# Designing a minibinder against a nucleoside 2-deoxyribosyltransferase

An arginine sits on a target helix beside an open strand edge, offering both a positive charge and a long, greasy stem. It belongs to a nucleoside 2-deoxyribosyltransferase from an unclassified Mesorhizobium, and our 63-residue minibinder is modelled against it. All structures and outcomes here are computational, with a predicted interface rather than an experiment deciding each verdict.

Target sequence: MNAKIYLAGPDVFSAKSFELGEKKKEICSKYGLVGLYPTDVIKYDRPLSRFEQGLYAYDTMETAMNECDAAIVNMTPYHGPSMDAGSAFEMGYMRAQNKPIFAYSNDGRLFAERVVGFWDGKITIRDTGDREDPQGMQVEEHDMIDNLMMASAVARSTGVLVSGHTNPTDIYTALEYFERCVELAANWFRRIK

Starting binder: MFILDLLARMSKEDVKKVKIEIYKDSYGDKQVRIRVTFKDEDNDETIELVRPLWEILAELLLN

Co-folded model of the target and the binder:
Amino acid sequence: MNAKIYLAGPDVFSAKSFELGEKKKEICSKYGLVGLYPTDVIKYDRPLSRFEQGLYAYDTMETAMNECDAAIVNMTPYHGPSMDAGSAFEMGYMRAQNKPIFAYSNDGRLFAERVVGFWDGKITIRDTGDREDPQGMQVEEHDMIDNLMMASAVARSTGVLVSGHTNPTDIYTALEYFERCVELAANWFRRIK
Amino acid sequence: MFILDLLARMSKEDVKKVKIEIYKDSYGDKQVRIRVTFKDEDNDETIELVRPLWEILAELLLN
Repeated sequence: MNAKIYLAGPDVFSAKSFELGEKKKEICSKYGLVGLYPTDVIKYDRPLSRFEQGLYAYDTMETAMNECDAAIVNMTPYHGPSMDAGSAFEMGYMRAQNKPIFAYSNDGRLFAERVVGFWDGKITIRDTGDREDPQGMQVEEHDMIDNLMMASAVARSTGVLVSGHTNPTDIYTALEYFERCVELAANWFRRIK
Repeated sequence: MFILDLLARMSKEDVKKVKIEIYKDSYGDKQVRIRVTFKDEDNDETIELVRPLWEILAELLLN
């Protein structure tokens, strides 16, 4: 019996997406798990508008998540200081179904540090003691790797989060922490009583 | 469950930092947050685990 793992992350946007997906599924197989890489199940068999393509992709990935037993989520920042928004949604979807979520990030900075870096340190202090960015928005600080909703969802699920500081040239392709998550997920499914 | 595997790794590998925090969640349950940073040549790895205190104790005391 091989648990099916939804592989969420910004990986699908990489020029190396196909190679990454194949490698991730191979790693899952090494530990007796079945990895589901989201773009593998999306096929545009006929002409669709850009809008229709988006809706079809959502429906397809929703169905795929329903068929998975767990998620491994790549929380590495994408298009800003936070994780991929689509992956965050998928994390929430799986959390609502009470499925185990394992997470990793190839960026080991806490969320507040990422936001400060995003603004080149141009941060002020409110009268409340909270830090504020140049647009007047509070810098969220909860000793978490990302926004409290995503970090808390992990904590409320398996509580497993693996992170480290990966070389910038490899930040979206490094799989060491992903493999750690696969190993821990395999242990999880072997020990469920 | 994960705690025994984590402890085993800690006994075999160089550990740079350990932080353990215990807190009471909004449901009244005590949780343990463990962060272990393992020393690596270029990329230190941090494994965070958050599990109920009773689960940690059960694994350590009853296995």

Each variant edits the binder and is compared with the parent sequence, the best design so far.

## The first helix and the central strands

Phe2Leu and Arg9Leu, both in the binder's first helix, are together predicted to be advantageous. Leu2 keeps the target's Val160 and Trp188 as neighbours, trading Phe102 and Leu184 for Thr158. Arg9 faced a like charge in the target's Arg180, whereas Leu9 rests against that residue, and the binder's Glu13 gains a salt bridge to it. Relieved repulsion is a plausible reason, though neither edit is tested alone. Both enter the parent sequence.

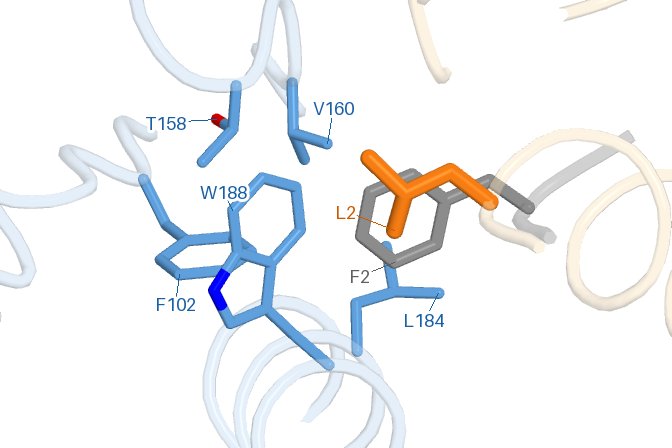
Phe2Leu among the target's Phe102, Thr158, Val160, Leu184 and Trp188, with the old side chain gray, the new one orange and target residues blue. Here and below, any dashes link polar atoms that lie close in one sampled model; the text goes by what most predictions agree on, which may be fewer bonds.

Arg35Pro, in the second strand, brings a large predicted loss. Arg35 forms a salt bridge with the target's Asp143, but the variant cannot be placed reliably. Proline lacks a backbone NH, so it probably disrupts the sheet as well as removing the charge.

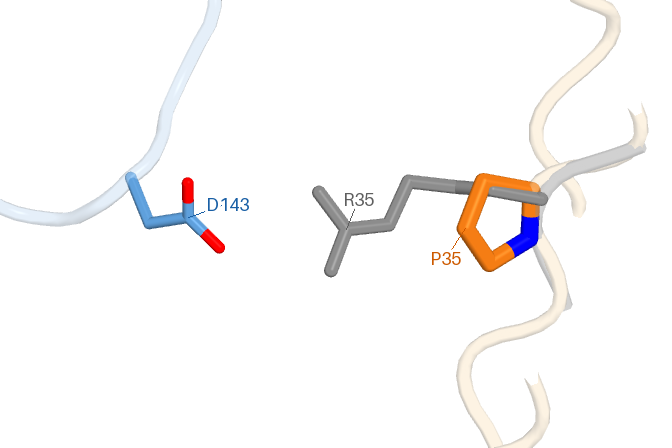
Arg35Pro with the target's Asp143.

Leu9Met is predicted to be tolerated. Methionine still touches the target's Arg180 and also reaches Glu183 and Leu184, while the binder's Arg51 slips away from the target's Thr158. Either uncharged side chain seems to serve, and Leu9 stays.

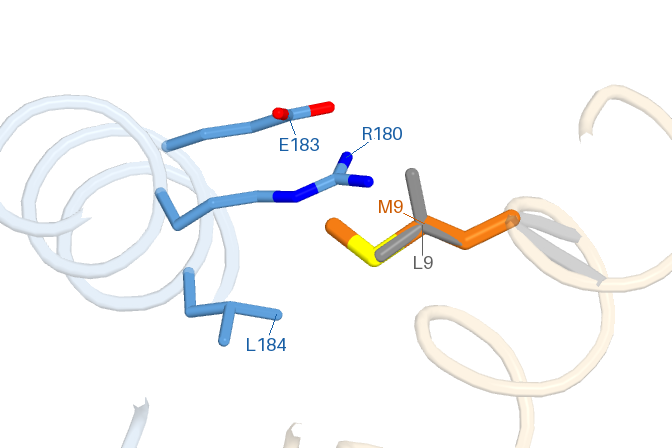
Leu9Met beside the target's Arg180, Glu183 and Leu184.

With Glu45Asp, in the third strand, computed binding goes down sharply. Glu45 lies against the target's Val162 and Tyr177 and pairs with Arg180; with aspartate, no dependable complex emerges. Aspartate may hold its charge in an awkward place, and it generally suits strands poorly.

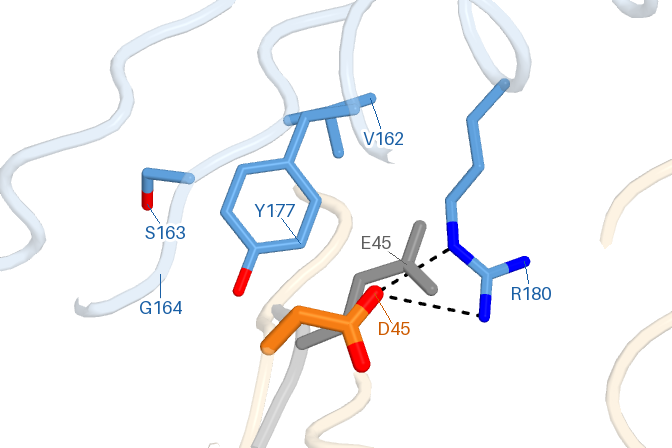
Glu45Asp with the target's Val162, Ser163, Gly164, Tyr177 and Arg180.

## Around the target's Asp143 and Arg156

Glu21Ile, in the first strand, comes out behind in the prediction. Glu21 sits near the like-charged target residue Asp143, and isoleucine makes no lasting contact. Removing an apparent repulsion ought to help, so the contacts do not explain this loss.

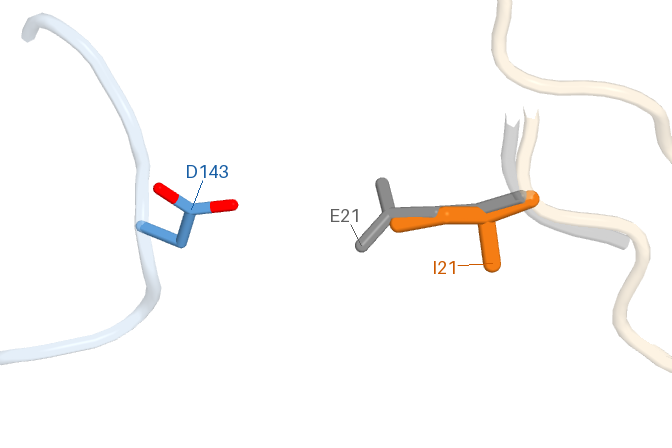
Glu21Ile near the target's Asp143.

Gln31Asp with Arg33Lys, both in the second strand, leaves predicted binding about the same. Gln31 only grazes the target's Arg156, while Asp31 forms a salt bridge with it, and the binder's Asp25 loses its own. Arg33 holds the target's Asp143 through a salt bridge and a hydrogen bond to its backbone, but Lys33 merely brushes it, and the binder's Arg35 lets go too. Gains and losses may cancel, and the parent sequence is unchanged.

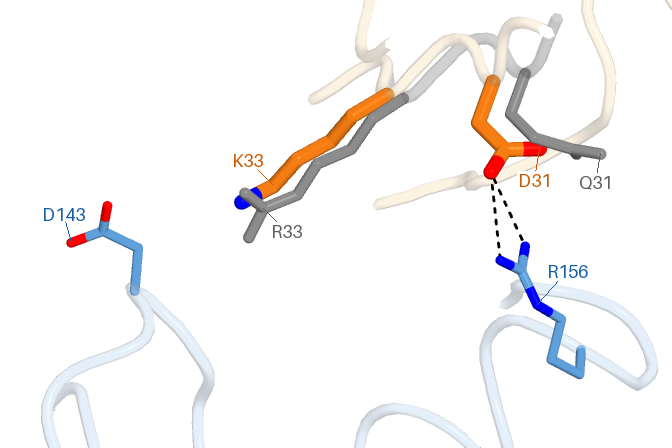
Gln31Asp and Arg33Lys with the target's Asp143 and Arg156.

Predicted binding is far weaker for Arg33His combined with Asp44Glu. In the parent sequence, Arg33 grips the target's Asp143, and the loop residue Asp44 skims the target's Ser163, Gly164, His165 and Tyr177. The variant's placement is too uncertain to read contacts from. Mostly neutral histidine is probably a poor partner for aspartate, but the blame cannot be divided.

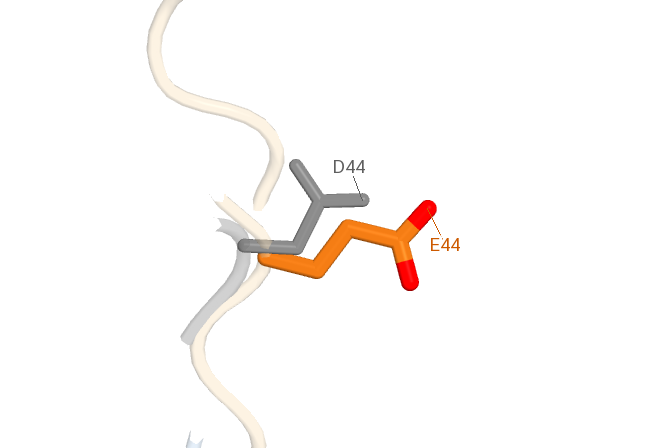
Asp44Glu, with no target residue near enough to be drawn.

Gln31Trp plus Asp42Lys gives a predicted gain. Where glutamine scarcely met the target's Arg156, tryptophan lies against it, and aromatic rings are good partners for arginine. Loop position 42 has no persistent target contact before or after. Nearby, the binder's Asp44 backbone hydrogen-bonds to the target's Tyr177, and binder residues Glu45 and Glu48 settle against Arg180 and Leu161, respectively. The ring is a tempting explanation, but it is not isolated, and both edits are carried forward.

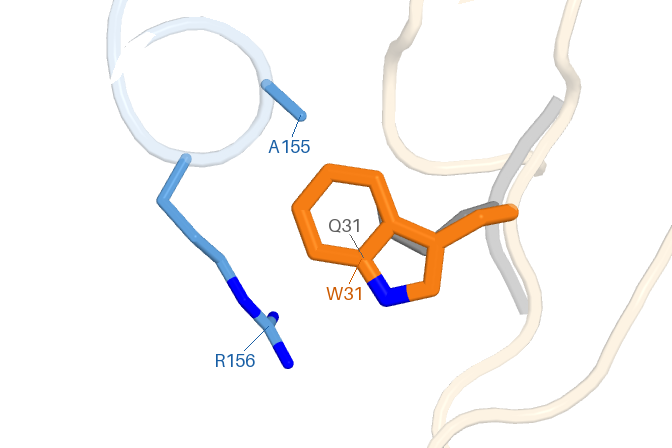
Gln31Trp beside the target's Ala155 and Arg156.

## Along the target's helix and strand edge

Asp5Glu with Glu45Ser is predicted to be damaging. Asp5, in the first helix, touches the target's Leu184, hydrogen-bonds to Asn187 and forms a salt bridge with Arg191. Glu5 keeps Leu184 but loses those polar links and approaches the target's negative Glu183. Ser45 retains Tyr177 while giving up Val162 and Arg180. Either edit could account for the loss. Since the complex still forms with serine, shortness alone seems not to explain the earlier Glu45Asp result.

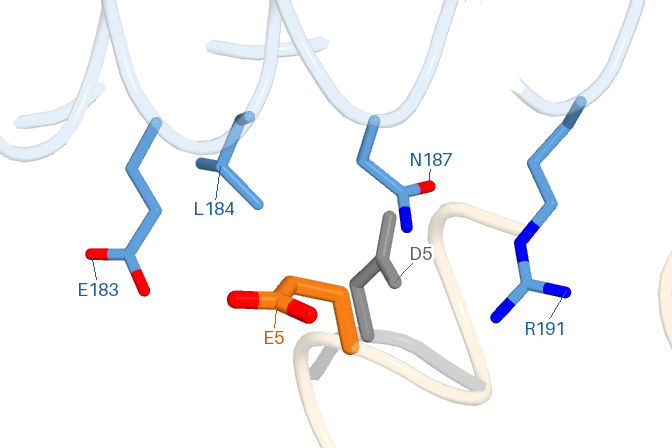
Asp5Glu with the target's Glu183, Leu184, Asn187 and Arg191.

Met1Ile and Leu49Gly come out far behind in the prediction. Met1, at the binder's tip, contacts the target's Arg191, whereas Ile1 turns up at Thr158, Val160 and Leu184. The binder's Asp5 loses its hydrogen bond to the target's Asn187, and Leu9 leaves Arg180, suggesting a displaced helix. Position 49, in the third strand, hardly touches the target in either form, so glycine may instead be loosening the binder's own fold.

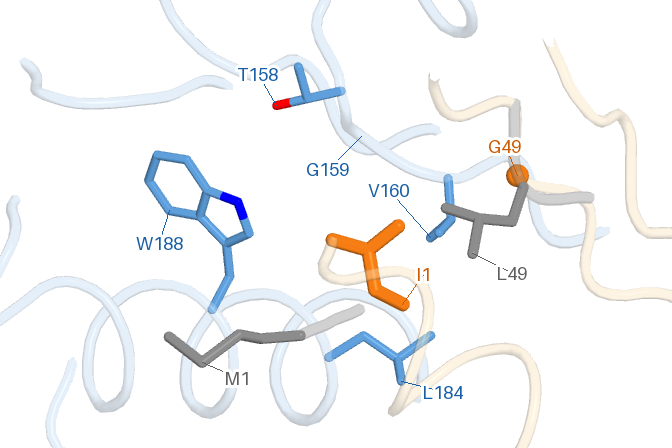
Met1Ile and Leu49Gly, with the old binder laid onto the new pose, beside the target's Thr158, Gly159, Val160, Leu184 and Trp188.

## The second and third strands and their surroundings

Computed binding goes down with Arg33Tyr. Tyrosine makes no stable contact in place of arginine's bonds to the target's Asp143, and the binder's Arg35 loses its salt bridge as well. Lysine was tolerated here alongside Gln31Asp, so positive charge may matter, although that second edit could have compensated.

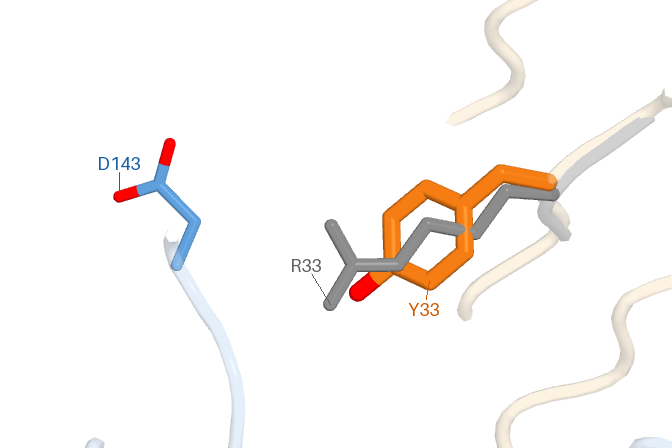
Arg33Tyr with the target's Asp143.

Leu9Pro together with Leu49Phe is predicted to be severely damaging. Leu9 rests on the target's Arg180, and Leu49 lightly touches Thr158, Gly159 and Val160, but the variant finds no trustworthy position. Proline could break the helix and phenylalanine could crowd the fold; their effects cannot be separated.

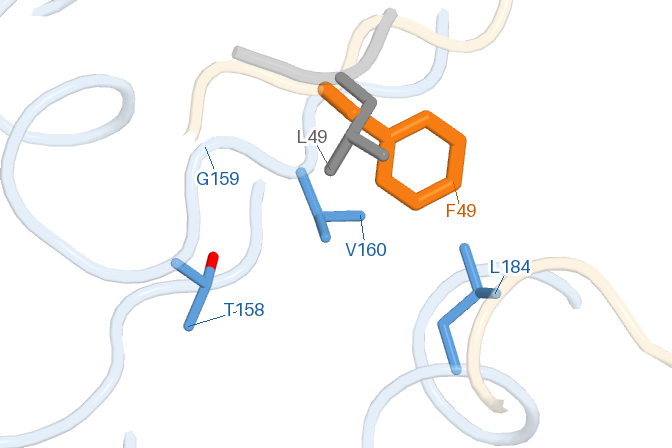
Leu49Phe near the target's Thr158, Gly159, Val160 and Leu184.

Predicted binding is stronger with Asp40Lys, a loop edit. Aspartate has no regular target contact, and lysine ends up near the target's Arg180, a like charge. The contacts do not explain the gain, which might come from within the binder's acidic loop. Lys40 joins the parent sequence.

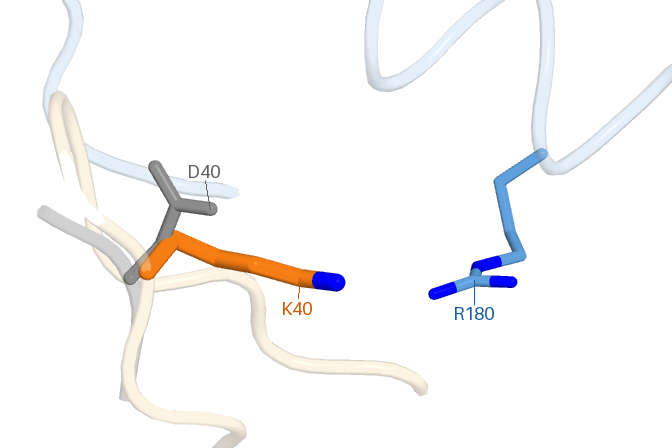
Asp40Lys near the target's Arg180.

## The first helix and the ends of the sheet

Ile3Phe makes no real difference to computed binding. Neither side chain at this helix position engages the target consistently, although the binder's Asp5 loses touch with the target's Leu184. Ile3 is retained.

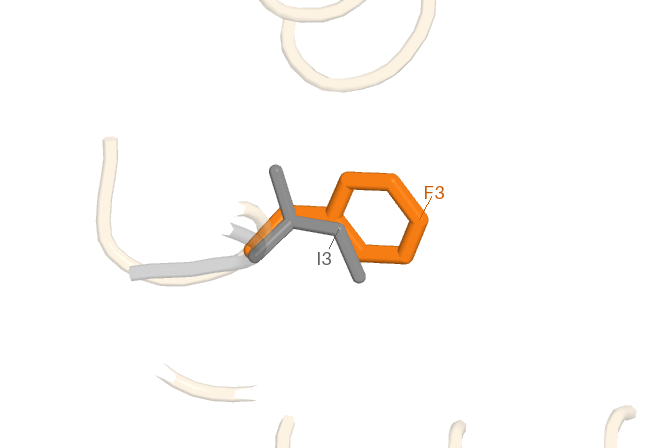
Ile3Phe, with no target residue within drawing range.

Glu21Arg with Arg51Trp produces a predicted loss. Arg21 forms no salt bridge with the target's Asp143, despite the complementary charge. Arg51, in the third strand, hydrogen-bonds to the backbone of the target's Ser157 and Thr158; tryptophan gives up those bonds, touching Thr158 and Trp188 instead. The lost bonds may matter, but replacing Glu21 was already costly with isoleucine.

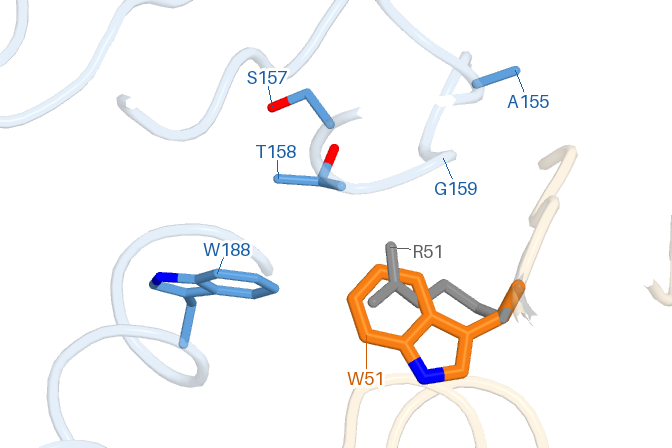
Arg51Trp with the target's Ala155, Ser157, Thr158, Gly159 and Trp188.

## What this target wants

The best design carries Phe2Leu, Arg9Leu, Gln31Trp, Asp40Lys and Asp42Lys. Its predicted binding is far stronger than the starting binder's, and its interface is modelled with confidence.

Final binder: MLILDLLALMSKEDVKKVKIEIYKDSYGDKWVRIRVTFKKEKNDETIELVRPLWEILAELLLN

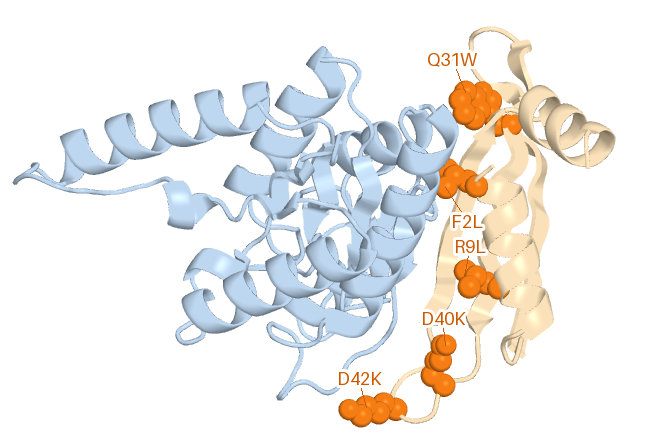
The final complex, with the target pale blue, the binder pale orange and side chains that differ from the start as orange spheres.

The predictions favor a binder that extends the target's sheet, with the backbones of binder residues Thr46, Glu48 and Val50 pairing with the target's Ser163, Leu161 and Gly159. Around the target's Arg180, they favor glutamate at binder position 45 and leucine or methionine at 9, with Glu13 adding a salt bridge. Arginines at binder positions 33 and 35 suit the target's Asp143.

With less certainty, because these edits came in pairs, the predictions favor binder Leu2 against the target's Val160 and Trp188, Asp5 at Asn187 and Arg191, Trp31 on Arg156, and Arg51 at the backbone of Ser157 and Thr158.

They disfavor proline in the binder's helix or sheet, shortening Glu45 and an uncharged residue at 33, and both variants replacing Leu49 fare badly. Binder residues Glu21 and Lys40 are favored despite nearby like charges, so an apparent repulsion is not reason enough to remove a residue.